# Side-chain substitutions in a minibinder for Group-specific protein

Our target was Group-specific protein: MGTENRVLPEHLMMASELEKERKECIQNRQLLYKQMEQANRNGDKIAYVELHDLYQKQNSRDLEISKELSAMYFKKIKNDSSKERKKVLEVADRLEEVGGRKEVVDSIRRNS

The starting minibinder was: NNITFKEAQKMDLKNLTFKELNQAQEALISQLEKPDDPDVTLSDLIDLADRLLKEFARAKKEGVYTDEEVEILRSNLETAGKMIVEKLAKQ

Here is the predicted structure of the unmutated complex.
């Protein structure tokens, strides 16, 4: 019987699998961008719109994965690395300025 | 047509086309995906993210990019920001 002080193997596998899936989402977005670029060069508006929809689905999945990974990684108070933390907060401020999604900006602020 | 993180670090990030800015953002993300690289500090990663955000903000204000291009560039920066915070948490 596992102890309460021990991380179960499936939790370790889940985090590793989520990181792998996020990497796949990022790779898929990069590929979809190249396909969108080609559709634009060909003047194929229907293909462009369809590819953009798929791109957005990868973004949504990436965000879901990030929320789950954050919950797994950010359970304790971080050491004060004030120089890097200050820079990250400035990044969050700028991301908000350019229209970054609120849930992403809030997550960066909360976990920095 | 991919560029490395070190190449992106050295770029003059002024008046970039969509393709150039996207390439630099992809280089940042690719570096963030790697296990810790002893030649790249967390400060280096944050500094490039900030520089890319500054150029994106400037170009967005000037209306250089289409709405779809803006969304792509913003999405990359959102992903990079989340990954930076994850790396900070793992220290």
């Amino acid at each position: 019987m596992g102890t309460e002080n021990r991380v179960l193997p499936e939790h370790l596998m889940m985090a590793s699998e989520l990181e792998k899936e996020r990497k796949e989402c990022i790779q898929n977005r990069q590929l979809l961008y190249k396909q969108m670029e080609q559709a634009n060069r060909n003047g194929d508006k229907i293909a462009y719109v369809e590819l953009h929809d798929l791109y957005q689905k990868q973004n949504s999945r990436d965000l879901e994965i990030s929320k789950e990974l954050s919950a797994m990684y950010f359970k304790k108070i971080k050491n004060d690395s004030s120089k890097e933390r200050k820079k990250v907060l400035e990044v969050a401020d700028r991301l908000e300025e350019v229209g970054g999604r609120k849930e992403v900006v809030d997550s960066i602020r909360r976990n920095s | 047509n991919n560029i490395t993180f070190k190449e992106a670090q050295k770029m003059d990030l002024k008046n970039l086309t969509f393709k150039e800015l996207n390439q630099a953002q992809e280089a940042l993300i690719s570096q963030l995906e790697k296990p810790d690289d002893p030649d790249v500090t967390l400060s280096d990663l944050i500094d490039l993210a900030d520089r890319l955000l500054k150029e994106f903000a400037r170009a967005k204000k000037e209306g250089v990019y289409t709405d779809e291009e803006v969304e792509i560039l913003r999405s990359n920066l959102e992903t990079a920001g989340k990954m930076i915070v994850e790396k900070l948490a793992k220290q």

Every structure and binding outcome here came from computation, with no experiment behind it.

## Trial 1

We begin with I46F/E78G. Binder I46 rested against target E84, K87 and V88, while binder E78 touched L95 and V104 and held R101 by a salt bridge and a backbone hydrogen bond. With this pair, predicted binding weakened, and no reliable pose emerged. Crowding by phenylalanine or the loss of glutamate's contacts could have been responsible.

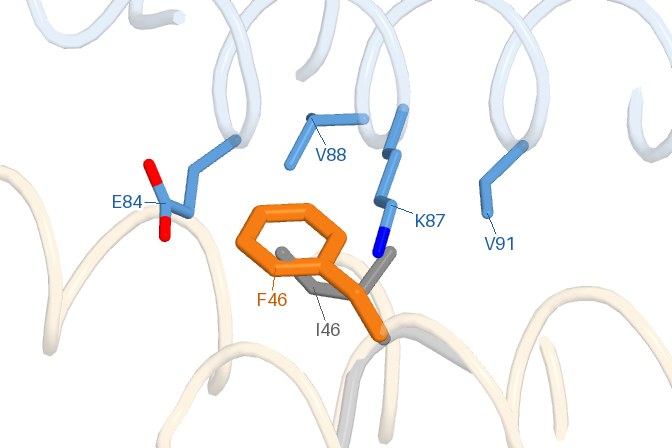
I46F laid onto the earlier pose, with the old side chain gray, the new one orange, and target E84, K87, V88 and V91 blue. Each close-up shows one of several predicted models, with close polar atoms joined by dashes; only those that persist from model to model count as bonds in the text.

## Trial 2

R74A trimmed a binder arginine that hydrogen-bonded to the backbone of target V98 and lay along G99 and G100. Modelled binding went down. The binder could not be placed with confidence, perhaps because alanine lacks the reach and hydrogen-bond donors for that exposed backbone.

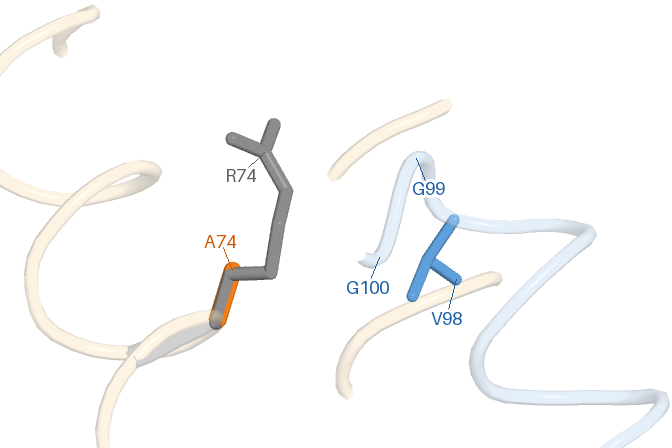
R74A laid onto the earlier pose, beside target V98, G99 and G100.

## Trial 3

N22H changed a residue in the binder's second helix that touched target Y33. The model suggested that affinity stayed about where it was. Histidine met the same ring, apparently an even trade, although binder E26 gained a hydrogen bond to target Q30. The starting design remained the incumbent, our best so far.

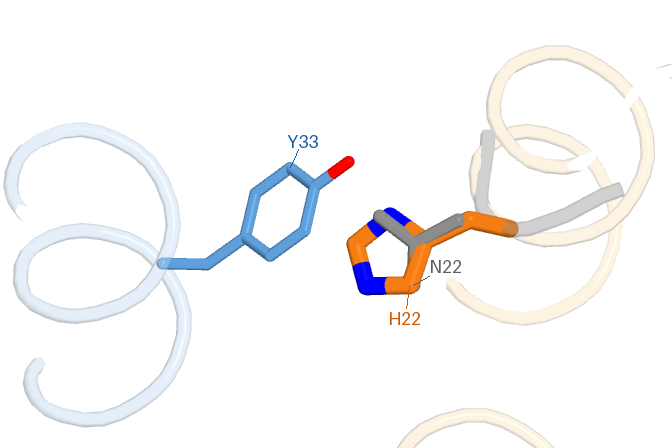
N22H beside target Y33.

## Trial 4

Now take L53E, in the binder's third helix, where leucine nestled against target V91, R94 and L95. The substitution seemed to hurt predicted binding, leaving no dependable pose. Burying a carboxylate on this largely nonpolar patch was probably costly, even with an arginine nearby.

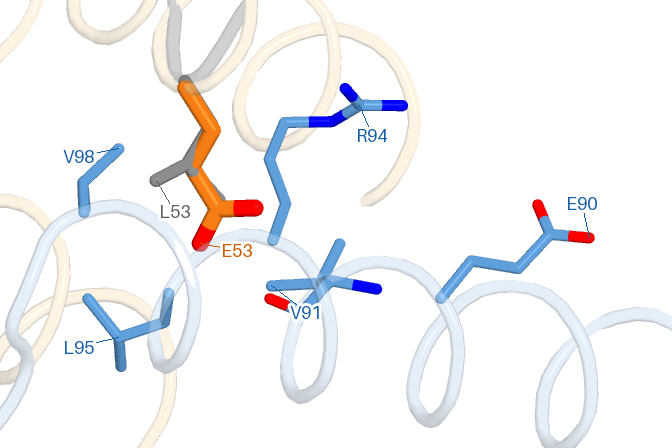
L53E laid onto the earlier pose, near target V91, R94 and L95.

## Trial 5

E86L replaced a glutamate in the binder's fourth helix that paired with target R22 and touched F74. With E86L, computed binding held steady. Leucine met target L69 instead, so nonpolar contact may have offset the lost salt bridge. The incumbent stayed.

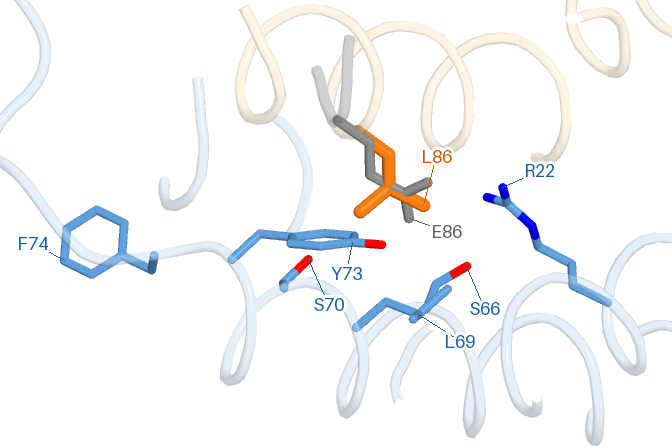
E86L near target R22, L69 and F74.

## Trial 6

L88K put a charge near the binder's C terminus, where leucine had leaned on target S112. Predicted binding went up sharply, and this variant became the incumbent. Lysine lay against target E84 and hydrogen-bonded to the S112 backbone, suggesting that a flexible, positive donor suited this polar spot. The pose also shifted, costing binder F18, E26 and I29 their contacts.

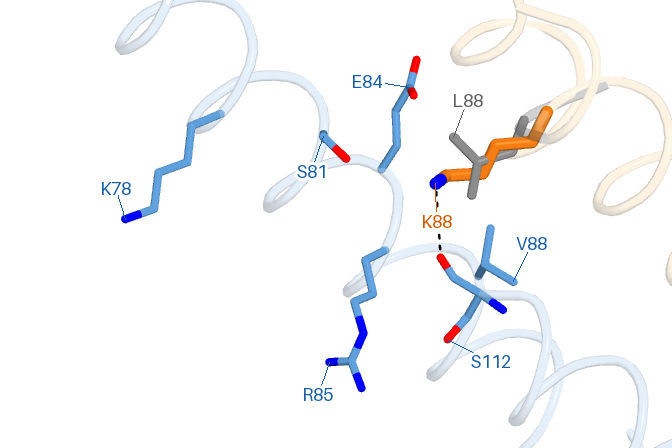
L88K near target E84, R85 and S112.

## Trial 7

Next came K60R/L77Y. Binder K60 sat against target V98, and binder L77 only grazed L95. The model put affinity far below the incumbent's. Arginine hydrogen-bonded to the V98 backbone and tyrosine stayed marginal, but binder L53 lost contact with target L95. That loss may have mattered, though we cannot assign it to either substitution.

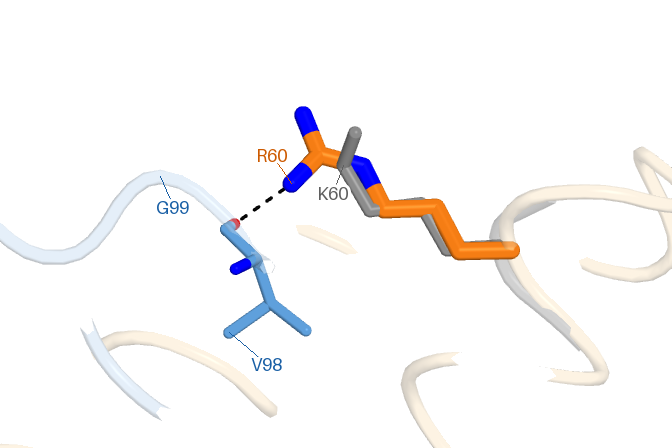
K60R beside target V98 and G99.

## Trial 8

K60M/K82L replaced two binder lysines: K60 against target V98, and K82 against V104, close to the positive R101. The pair seemed to help modelled binding and was carried forward. In a shifted pose, methionine kept V98, leucine touched target S66 and V104, and binder E71 hydrogen-bonded to target H52 and Q56. Relief of repulsion and a better nonpolar match were both plausible, but neither substitution was tested alone.

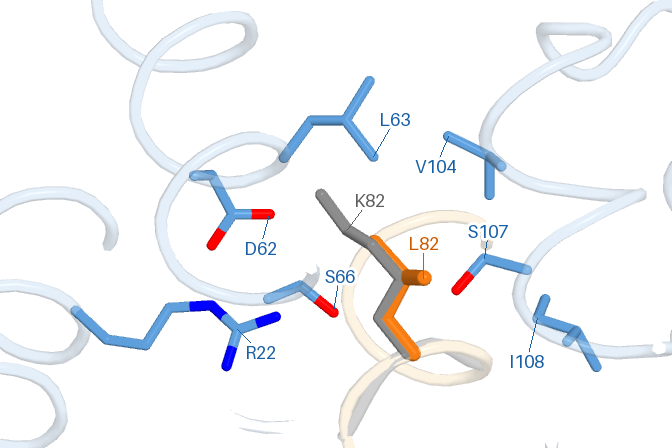
K82L near target S66, V104 and I108, with the old binder laid onto the new pose.

## Trial 9

K88Y exchanged the binder lysine that, by now, formed a salt bridge with target D80 and a hydrogen bond to the S112 backbone. With K88Y, predicted binding weakened greatly. Tyrosine touched target K78, E84, R85 and S112 but made neither polar bond, so broader contact apparently could not replace them.

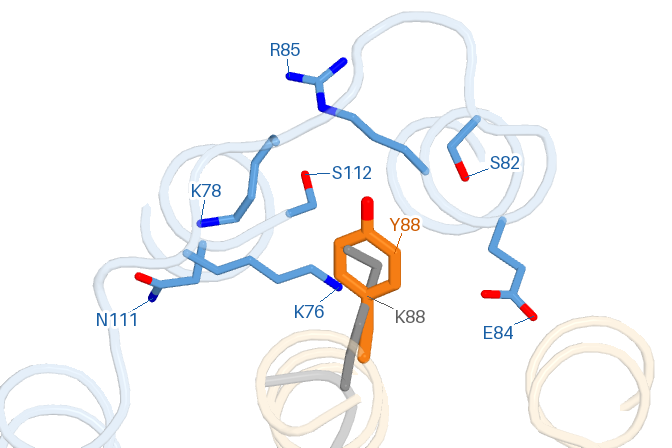
K88Y among target K78, E84, R85 and S112.

## Trial 10

L53Y/E78Q altered the binder leucine facing target V91, R94 and L95, and the glutamate paired with target R101. Computed binding went a long way down. Tyrosine kept those neighbors, and glutamine kept the backbone hydrogen bond but lost the salt bridge. The missing charge, the bulkier ring or both could explain it.

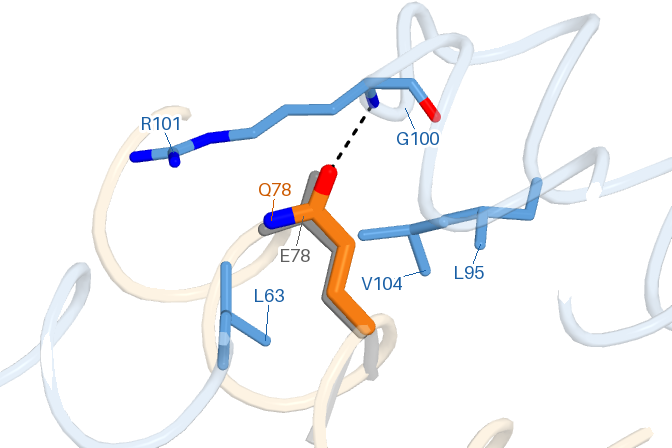
E78Q near target L95, G100, R101 and V104.

## Trial 11

Consider Q9E/A89K. Binder Q9, in the first helix, had no lasting target contact, and binder A89 brushed target Y73 and F74. The model suggested lower affinity than the incumbent's. Glutamate remained uninvolved, lysine skimmed target N111, and the pose moved. Binder F18 left target Y33 and binder E71 lost its hydrogen bonds, which may account for the decline.

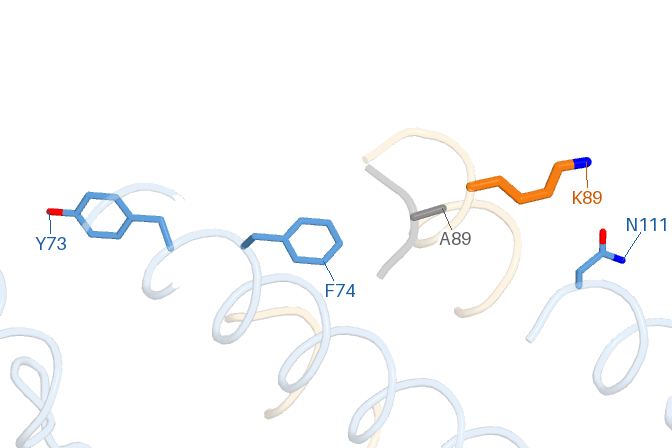
A89K near target Y73, F74 and N111.

## Trial 12

F18L removed a binder ring that rested on target Y33. This seemed to hurt predicted binding. Leucine scarcely reached the tyrosine, so the larger aromatic surface was probably useful here.

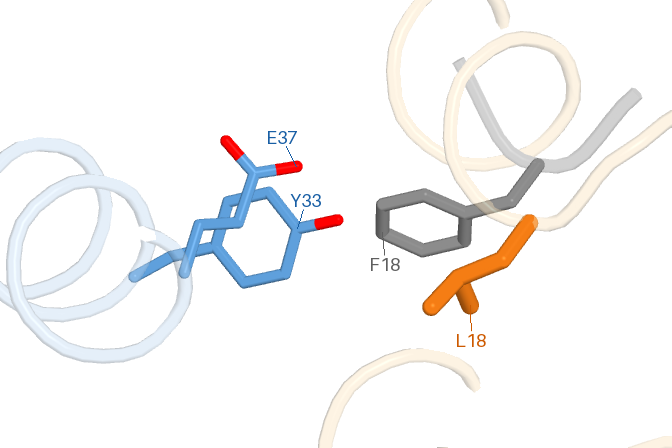
F18L beside target Y33 and E37.

## Trial 13

L53F offered target V91, R94 and L95 a nonpolar ring in place of the binder's leucine. With L53F, modelled binding weakened severely. Phenylalanine kept the same neighbors, while binder D50 came near the like-charged target E90. I would infer that this site needed leucine's shape as well as its hydrophobicity.

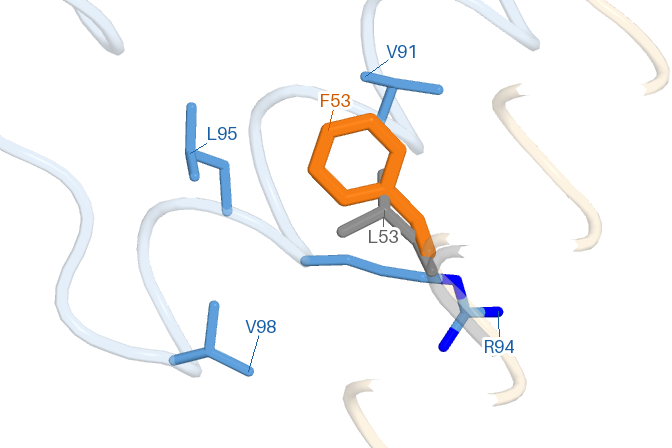
L53F among target V91, R94, L95 and V98.

## Trial 14

F56L/A57G shrank adjacent binder residues, the first lying against target V98 and the second just grazing it. Predicted binding went up, giving us a new incumbent. Both positions met V98 much as before, while binder D50 gained close contact with target R94. Less bulk may have let the helix settle, but the contacts did not show which substitution helped.

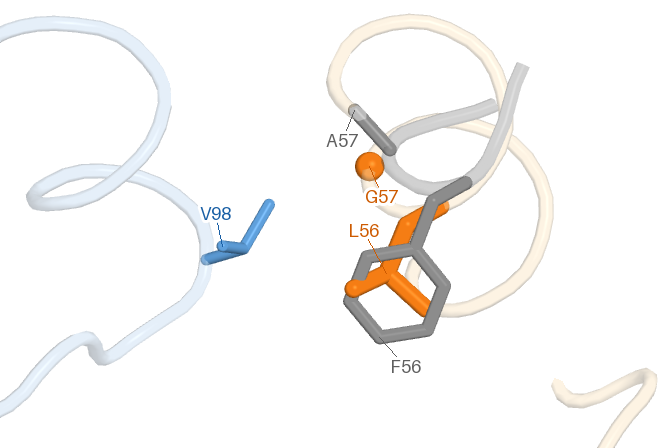
F56L/A57G beside target V98.

## Trial 15

Before L42M/D47G, binder L42 touched target E84 and binder D47 formed a salt bridge with K87. The model left affinity about where it was, and the incumbent stood. Methionine still met E84, while glycine made no stable contact. The bridge was perhaps dispensable, or offset by a new hydrogen bond from binder E86 to target S66.

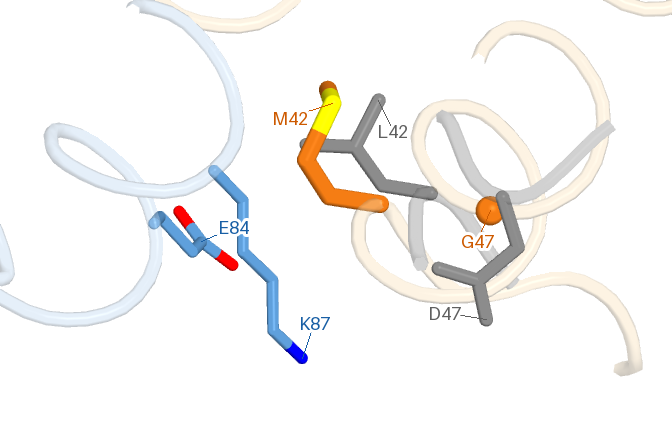
L42M/D47G beside target E84 and K87.

## Trial 16

L53A/E78Y shortened the binder leucine on target V91, R94 and L95, and replaced the glutamate holding target R101 with a ring. The pair seemed to hurt computed binding badly, and no trustworthy pose remained. A cavity at one site and a lost charge pair at the other were plausible causes.

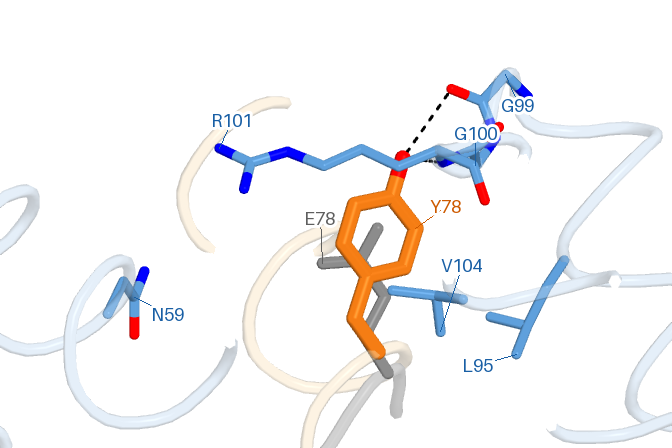
E78Y near target L95, G100, R101 and V104.

## Trial 17

A24L/K88L changed a binder alanine without steady target contact, and the lysine that touched target E84 and R85 and bonded to the S112 backbone. With both substitutions, predicted binding weakened sharply. L24 stayed out of contact, and L88 only brushed target E84, R85 and V88. Given trial 6, losing the lysine was the likelier cause.

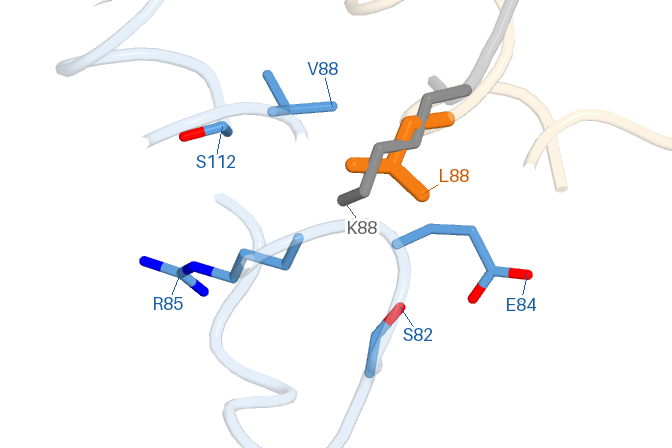
K88L near target E84, R85, V88 and S112.

## Trial 18

L42Y/L53W enlarged two binder leucines, one against target E84 and the other against V91, R94 and L95. Modelled binding went down steeply. Both rings kept those partners, but binder K88 lost its contact with E84 and its hydrogen bond to target S112. The added bulk may have disturbed the neighboring helix's fit.

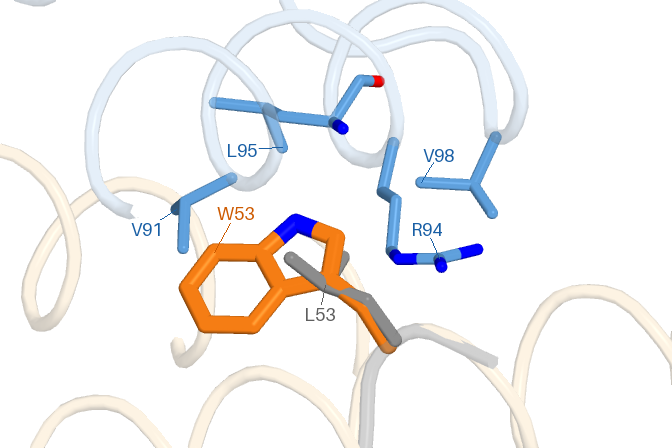
L53W among target V91, R94, L95 and V98.

## What the target wants

The best design came from trial 14. It carried F56L/A57G/K60M/K82L/L88K and was predicted to bind far better than the start, through a confidently modelled interface.

Its sequence was: NNITFKEAQKMDLKNLTFKELNQAQEALISQLEKPDDPDVTLSDLIDLADRLLKELGRAMKEGVYTDEEVEILRSNLETAGLMIVEKKAKQ

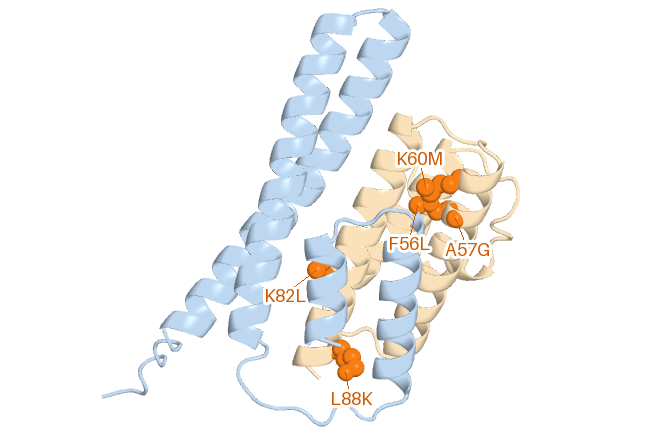
The final complex, with the target pale blue, the binder pale orange, and side chains that differ from the start as orange spheres.

So what should you take away? The predictions favored an interface carried by the binder's third and fourth helices. The clearest preferences were leucine at 53 against target V91, R94 and L95, arginine at 74 for the V98 backbone, and lysine at 88 for the S112 backbone and nearby acidic residues. Phenylalanine at binder position 18 added support against target Y33. Glutamate at 78, paired with target R101, also looked valuable, although it was never changed alone.

As parts of paired substitutions, the predictions favored moderately sized nonpolar side chains at binder positions 56 and 60, facing target V98, and at 82, facing V104. Binder positions 22, 42, 47 and 86 tolerated the changes tried. What the predictions advised against was a ring or negative charge at 53, trimming 18 or 74, and giving up the charge at 88 or, probably, at 78.